Tuning a minibinder against a MarR family regulator

The starting design is a 64-residue minibinder built from two helices. Its target is a MarR family transcriptional regulator from Roseomonas nepalensis, or possibly one domain of it, and at the outset the model cannot place the binder against it with any confidence. Every structure and binding outcome here is a computed prediction, and none has been measured in an assay.

Target sequence: MPLQGTPDEFVLLLHKTIMVIIRHNGPNLTARQLGVFLRVYVYAEPQTGTDLALALNVHKGIISRALDRLEEAELIRREPNPDNYRSVLAGRTVRGTALFREIRQIISEVAANL

Starting design: SLDEEQDKLEDAILLLIVEAKAEIQRLRKAGDEEEAEEAAKYYWKRFIKLAKMLKKVLEEKRKQ

Modelled complex:
């Protein structure tokens, strides 16, 4: 699937295309919210807000607001941290897992048309 | 298995897209336009490589 334009425009176009498809089939997520969502779902290990802030190189307040929006959309669930105490984990939901599978299917369709 | 390889490649591509957007945006916000352009070329090459690998896995699965 060769796209016209620079590599930078290609990466942004692919990201925007994925976001448009998600908005059509689900809640309207900002690019930030989508990034946080994907980070939660791509890693096998549960993620804390601190983990996400470090990984995405943004302030924890930004992560907290993104997680609030995702939880409102039922795409993640905050869960107790077994190591405990003062932190929570960004957990998966049935609806979030279904959305993640749809996104993976889009990636496969893009790859198949290269 | 081919199913496991497909899952790993899809996850790698998704992670690559998220990281590319964050890094390129960060560099441009910092005024590092030349570095942002080089990062875009790097991520594009990696995306194409992973996508071609995924395409091969999908073609092998269709043969079964």
């Amino acid at each position: 699937m060769p796209l016209q334009g620079t590599p930078d425009e290609f990466v942004l176009l692919l990201h925007k295309t994925i976001m448009v498809i998600i908005r059509h089939n689900g809640p309207n997520l900002t690019a930030r919210q989508l990034g946080v969502f994907l980070r939660v779902y791509v890693y096998a290990e549960p993620q804390t807000g601190t983990d996400l802030a470090l990984a995405l190189n943004v302030h924890k307040g930004i992560i907290s607001r993104a997680l609030d929006r995702l939880e409102e959309a039922e795409l993640i669930r905050r869960e107790p941290n077994p190591d405990n105490y003062r932190s929570v984990l960004a957990g998966r939901t049935v609806r979030g897992t279904a959305l993640f599978r749809e996104i993976r299917q889009i990636i496969s369709e893009v790859a198949a048309n290269l | 298995s081919l199913d496991e390889e497909q899952d790993k490649l899809e996850d790698a591509i998704l992670l690559l897209i998220v990281e590319a957007k964050a890094e390129i945006q960060r560099l441009r916000k910092a005024g590092d336009e030349e570095e942002a352009e080089e990062a875009a070329k790097y991520y594009w090459k990696r995306f194409i490589k992973l996508a071609k690998m995924l395409k091969k896995v999908l073609e092998e699965k269709r043969k079964q």

Each candidate is made from the current lead, meaning the best design so far, and compared with it. Substitutions are always in the binder.

The first candidate is p.Glu10Arg/p.Phe47Leu/p.Ile48Tyr, and its predicted affinity for the target is lower than that of the starting design. One substitution reverses a charge on the first helix, while the others exchange bulky side chains on the second. Neither design has a reliable placement, so no contacts explain the loss, and the starting design remains the current lead.

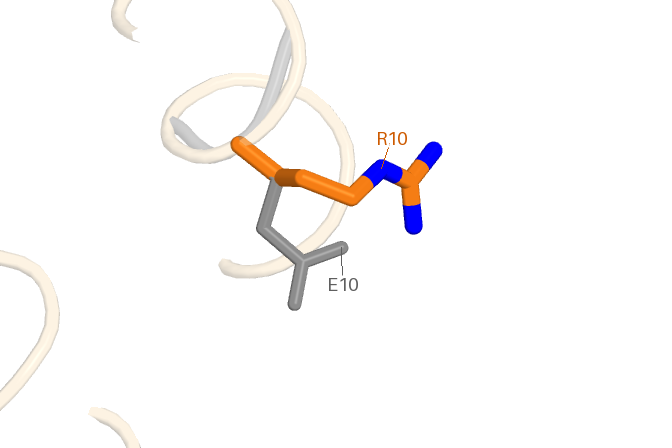
Close-up of p.Glu10Arg with the old binder laid onto the new pose, the old side chain gray and the new one orange; target residues, blue in the close-ups, are too distant to be drawn here. The close-ups each come from a single predicted structure, whose polar contacts are dashed; the discussion ignores those that don't recur across predictions.

With the current lead as the baseline, p.Asp7Glu raises predicted affinity. The binder now takes up a credible position, with Glu7 on its first helix just grazing target Arg104. So faint a contact hardly explains the gain. Glutamate also suits a helix better than aspartate, which may contribute. The substitution is carried forward.

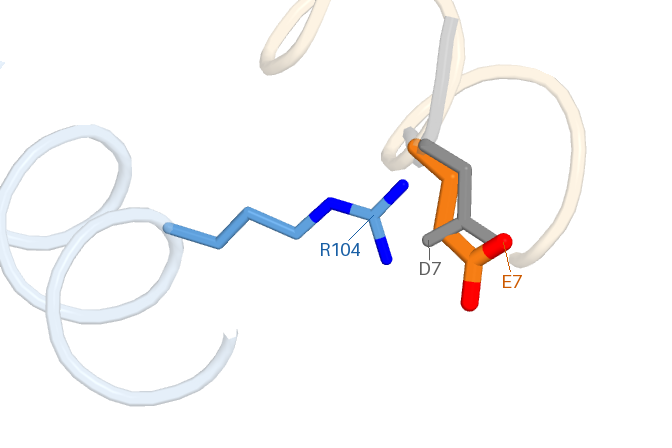
Close-up of p.Asp7Glu with target Arg104.

Due to p.Glu19Asp, the modelled interaction is reinforced. On the first helix, Glu19 only brushes target Arg39 and Tyr43, whereas Asp19 forms a salt bridge with Arg39. Elsewhere, binder Asp11 comes to rest on target Val42, and like charges move apart: binder Lys29 from target Arg32, and binder Glu37 from target Asp8. The shorter side chain may let the whole binder seat more comfortably. This becomes the current lead.

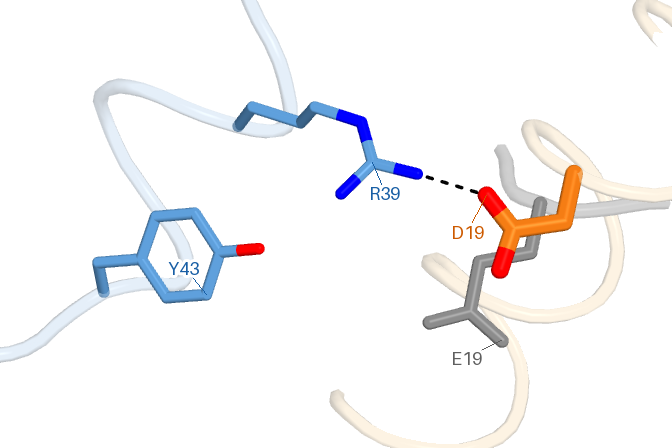
Close-up of p.Glu19Asp with target Arg39 and Tyr43.

The p.Glu10Gln candidate is expected to bind more strongly than the current lead. Glu10 lies against target Arg104, forms a salt bridge with it and hydrogen-bonds to target Ser108. Gln10 keeps the packing and the Ser108 bond, but trades the salt bridge for a hydrogen bond to the backbone of Arg104. An amide can donate hydrogen bonds as well as accept them, which probably suits this spot better than a charge does. Gln10 is kept.

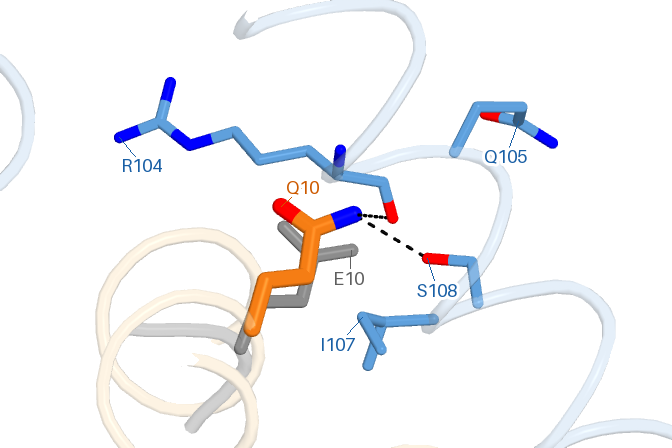
Close-up of p.Glu10Gln with target Arg104, Gln105, Ile107 and Ser108.

For p.Tyr43Leu/p.Phe47Tyr/p.Ile48Val, predicted affinity is far lower than for the current lead, and the binder loses its defined position. Before these changes to the second helix, Phe47 rests on target Phe10 and Leu14, Tyr43 skims Phe10, and Ile48 has no lasting contact. Adding a hydroxyl at position 47, in such a greasy spot, is a plausible culprit, but the substitutions cannot be judged separately. All are discarded.

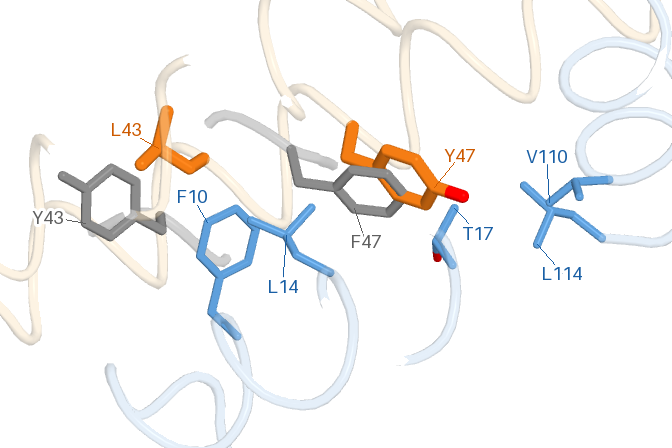
Close-up of p.Phe47Tyr and p.Tyr43Leu with target Phe10, Leu14, Thr17, Val110 and Leu114.

Against the current lead, p.Asp19Glu lowers predicted affinity. The salt bridge to target Arg39 disappears, and the restored glutamate finds no stable partner. This agrees with the earlier comparison at this position: the same charge on a longer side chain seems to fit less well. Asp19 stays.

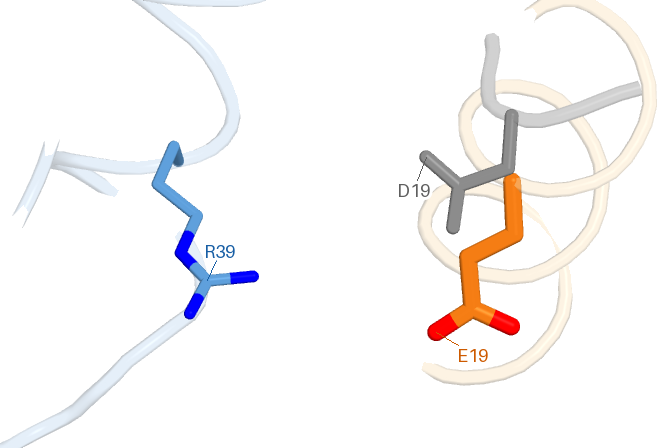
Close-up of p.Asp19Glu with target Arg39.

With p.Ala40Glu, the modelled interaction is severely undermined. Ala40, on the second helix, sits against target Pro7. Glutamate instead presses on target Asp8, bringing negative charges together. Binder Trp44 also loses target Leu3, and binder Lys55 shifts from target Ala112 to Leu114. Repulsion and extra bulk probably both count, and the alanine is retained.

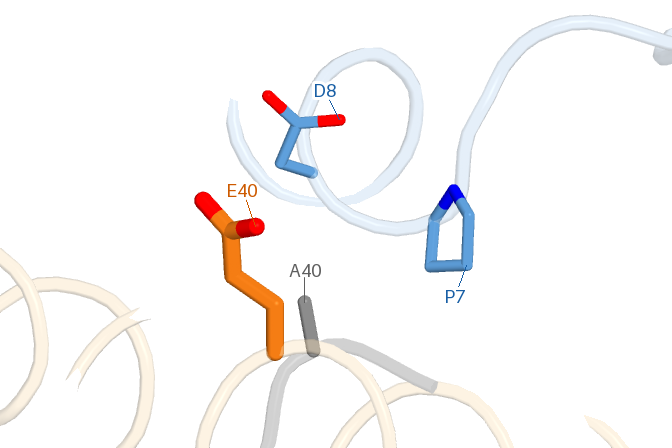
Close-up of p.Ala40Glu with target Pro7 and Asp8.

The p.Ile24Val candidate is predicted to bind far more weakly than the current lead. Ile24, on the first helix, makes only glancing contact with target Asp8 and Val11, yet removing one carbon leaves the model unable to place the binder reliably. Those contacts do not explain so large an effect; perhaps the isoleucine also supports the binder's own fold. It stays in place.

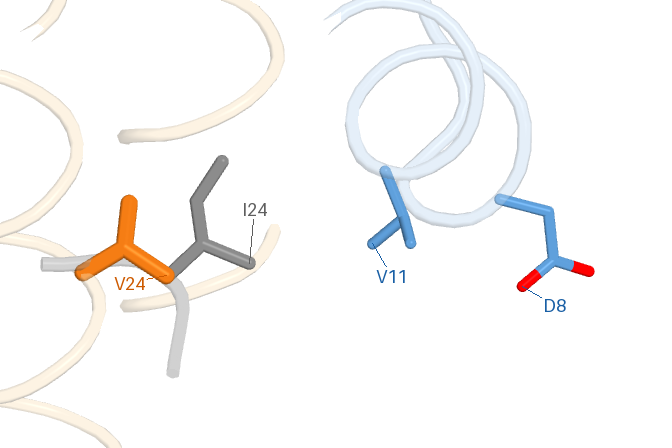
Close-up of p.Ile24Val with target Asp8 and Val11.

The predicted affinity of p.Trp44Lys is far below that of the current lead. From the second helix, Trp44 covers Leu3, Gln4, Pro7 and Phe10 near the target's N-terminus. With lysine, no dependable binding arrangement remains. A charged tip is likely a poor match for this largely nonpolar patch, and the candidate is dropped.

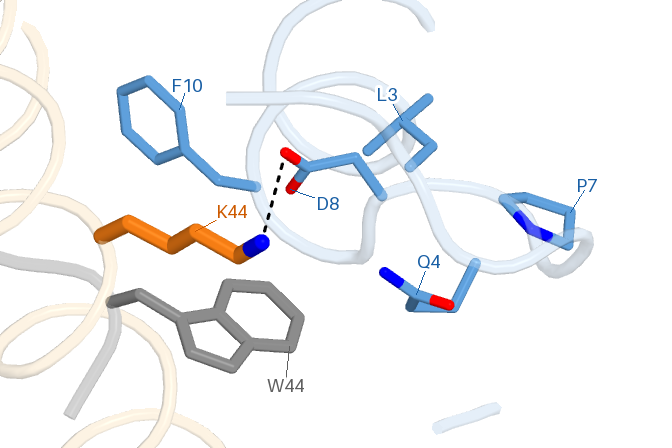
Close-up of p.Trp44Lys with target Leu3, Gln4, Pro7, Asp8 and Phe10.

Taking the current lead as the baseline, p.Ala40Ser reduces computed affinity. Serine touches target Asp8 and hydrogen-bonds to it, but the alanine's contact with target Pro7 is gone, and binder Trp44 again loses target Leu3. Both replacements at position 40 thus give up Pro7 for Asp8, suggesting that a snug nonpolar fit is worth more here than a new hydrogen bond. Ala40 stays.

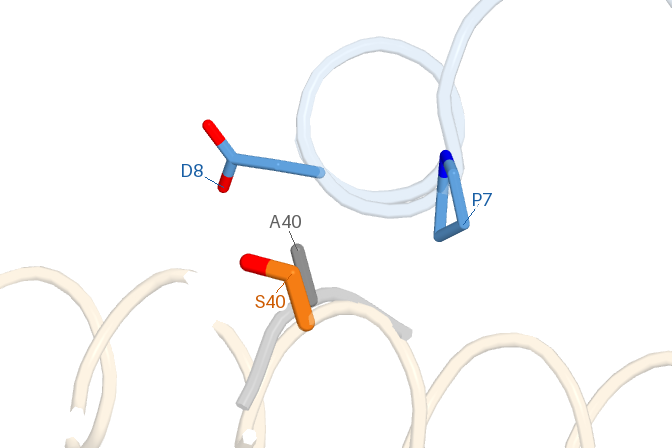
Close-up of p.Ala40Ser with target Pro7 and Asp8.

Through p.Trp44Met, the modelled interaction is strengthened. Methionine keeps the contact with target Phe10 and lies along Gly5 and Thr6 instead of Leu3, Gln4 and Pro7. The first helix also gains contacts: binder Leu15 with target Leu38, binder Ile17 with target Thr17, and binder Val18 with target Leu34. Flexible like lysine but nonpolar, methionine may satisfy this patch while letting the binder settle closer than tryptophan allows. It joins the current lead.

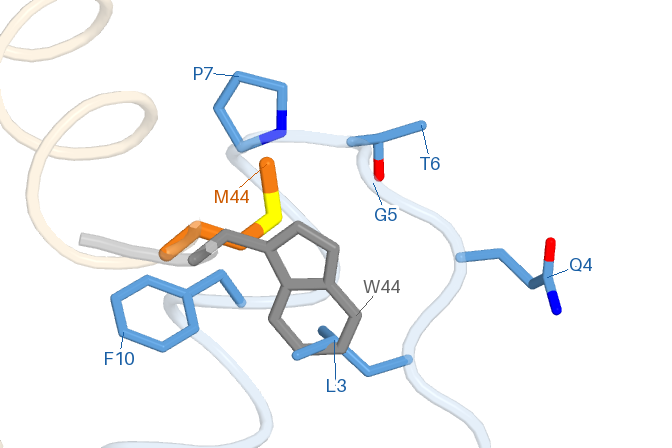
Close-up of p.Trp44Met with target Leu3, Gln4, Gly5, Thr6, Pro7 and Phe10.

The p.Ile17Leu/p.Glu38Lys/p.Met44Lys candidate is expected to show weaker binding than the current lead. Binder residue 17 keeps target Leu14 but swaps Thr17 for Phe10, while binder residue 38 has no steady contact in either form. Lys44 retains only target Phe10. Binder Ala51 gains target Ala111, but binder Arg28 loses its salt bridge to target Asp8, and binder Ala40 and Lys41 leave target Pro7. Lysine at 44 is suspect given its earlier showing, though this candidate does not isolate it. None of these changes is kept.

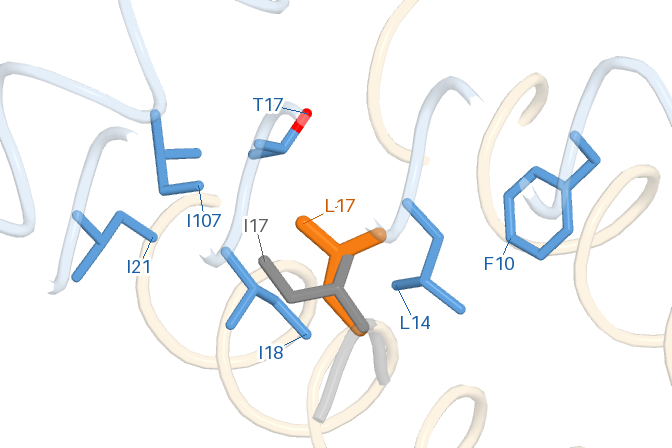
Close-up of p.Ile17Leu with target Phe10, Leu14, Thr17, Ile18, Ile21 and Ile107.

For p.Tyr43Asn, predicted affinity is lower than that of the current lead. Asparagine still touches target Phe10, though with less surface to offer than an aromatic ring. Along the first helix, binder Ile17 and Lys21 gain target Ile18 and His15 respectively, while binder Leu15 and Ala20 lose target Leu38 and Leu14. The exchange apparently costs more than it returns, and the current lead is unchanged.

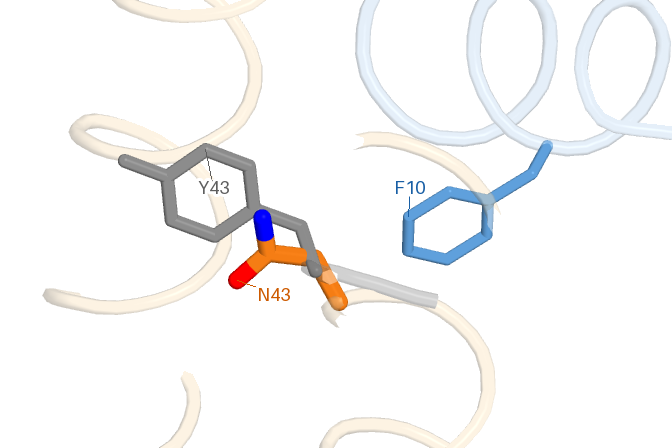
Close-up of p.Tyr43Asn with target Phe10.

Relative to the current lead, p.Ile13Leu/p.Tyr43Asn/p.Ile48Tyr increases predicted affinity. Binder residues 13 and 43 keep their partners, target Ile107 and Phe10. Position 48 switches from target Leu3 to Leu114, a nonpolar surface suited to the tyrosine ring. Binder Ile17 gains target Ile18 and binder Leu54 gains target Ser108, while binder Leu15 and Ala20 lose the same contacts as with Asn43 alone. Since Asn43 by itself is unfavorable, the gain presumably comes from Leu13, Tyr48 or the combination. All three are carried forward.

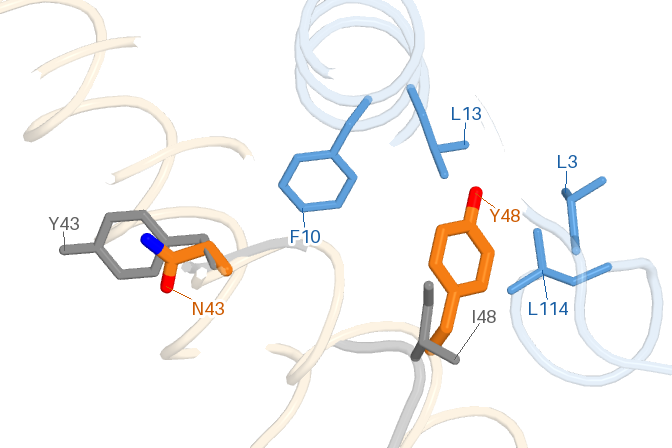
Close-up of p.Ile48Tyr and p.Tyr43Asn with target Leu3, Phe10, Leu13 and Leu114.

With p.Val18Thr, the modelled interaction is essentially undisturbed. Val18, on the first helix, nestles against target Leu34, Gly35 and Leu38, whereas the similarly shaped but more polar threonine touches only Leu34. The lost contacts evidently cost little, but with no clear gain the current lead keeps valine.

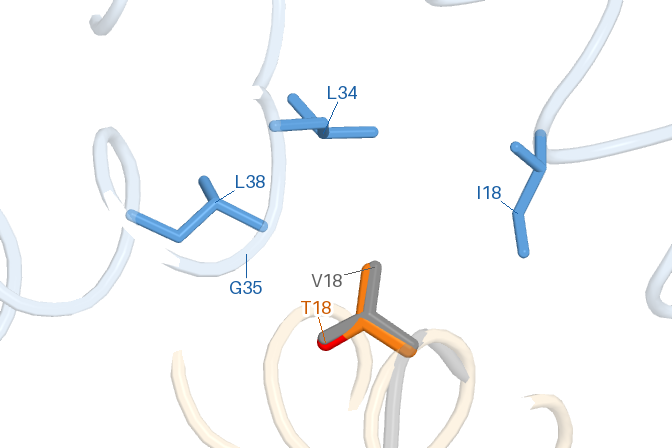
Close-up of p.Val18Thr with target Ile18, Leu34, Gly35 and Leu38.

The p.Asp19Met candidate is predicted to bind on par with the current lead. Methionine gives up the salt bridge to target Arg39 and reaches target Leu56, while binder Leu15 moves from Arg39 to target Leu38 and Tyr43. Nonpolar packing seems able to replace the charge pair, whereas glutamate secures neither. Asp19 is retained.

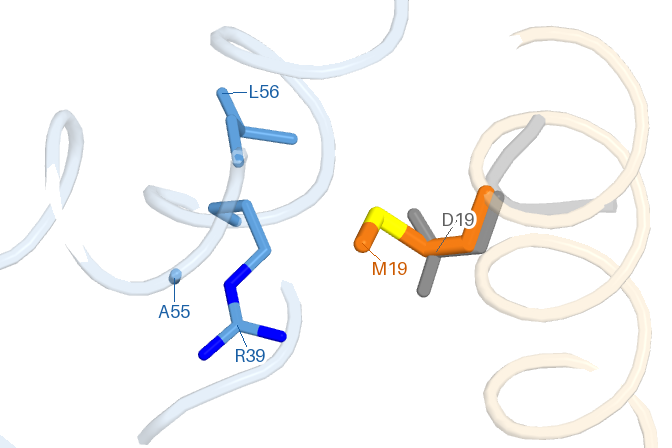
Close-up of p.Asp19Met with target Arg39, Ala55 and Leu56.

The computed affinity of p.Glu7Ala is about the same as that of the current lead. By now Glu7 lies against target Arg104 and forms a salt bridge with it, while alanine scarcely reaches it. That bridge therefore appears dispensable. Alanine and glutamate both favor helices, so the earlier gain may have come mainly from removing aspartate. Glu7 stays.

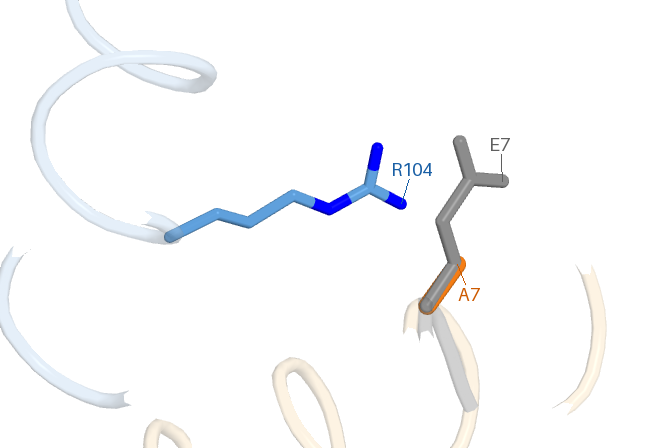
Close-up of p.Glu7Ala with target Arg104.

The best design overall is p.Asp7Glu/p.Glu10Gln/p.Ile13Leu/p.Glu19Asp/p.Tyr43Asn/p.Trp44Met/p.Ile48Tyr. It is predicted to bind far better than the starting design, with a confidently modelled interface.

Final design: SLDEEQEKLQDALLLLIVDAKAEIQRLRKAGDEEEAEEAAKYNMKRFYKLAKMLKKVLEEKRKQ

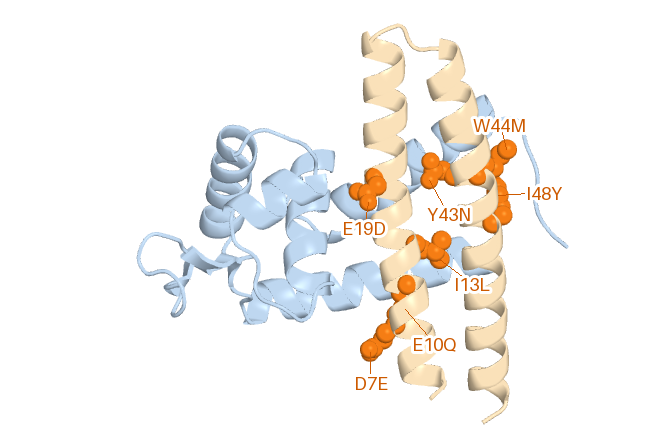
The whole final complex, with the target pale blue, the binder pale orange and the side chains that differ from the start as orange spheres.

For this target, the predictions favor a broad nonpolar face spread over both binder helices. On the first, Leu13 and Leu14 cover target Ile107, with Leu14 also reaching Leu38 and Ile103, while Leu15, Ile17 and Val18 extend the surface. On the second, Phe47 meets target Phe10, Leu13 and Leu114, and Tyr48 also rests on Leu114. These assignments rest mainly on modelled contacts. Single substitutions give firmer support to a flexible nonpolar methionine at binder position 44, a small alanine at 40 against target Pro7, and isoleucine at 24.

Among polar contacts, the predictions favor a neutral amide at binder position 10, bonded to the backbone of target Arg104 and to Ser108. Position 19 takes either aspartate for target Arg39 or methionine for target Leu56. Binder Asp11 and Arg28 pair with target Arg104 and Asp8, though neither is tested, while position 7 accepts alanine as well as glutamate and position 18 tolerates threonine. The choices to avoid, by these predictions, are lysine at 44, serine or especially glutamate at 40, valine at 24, glutamate at 19, aspartate at 7, and asparagine introduced alone at 43.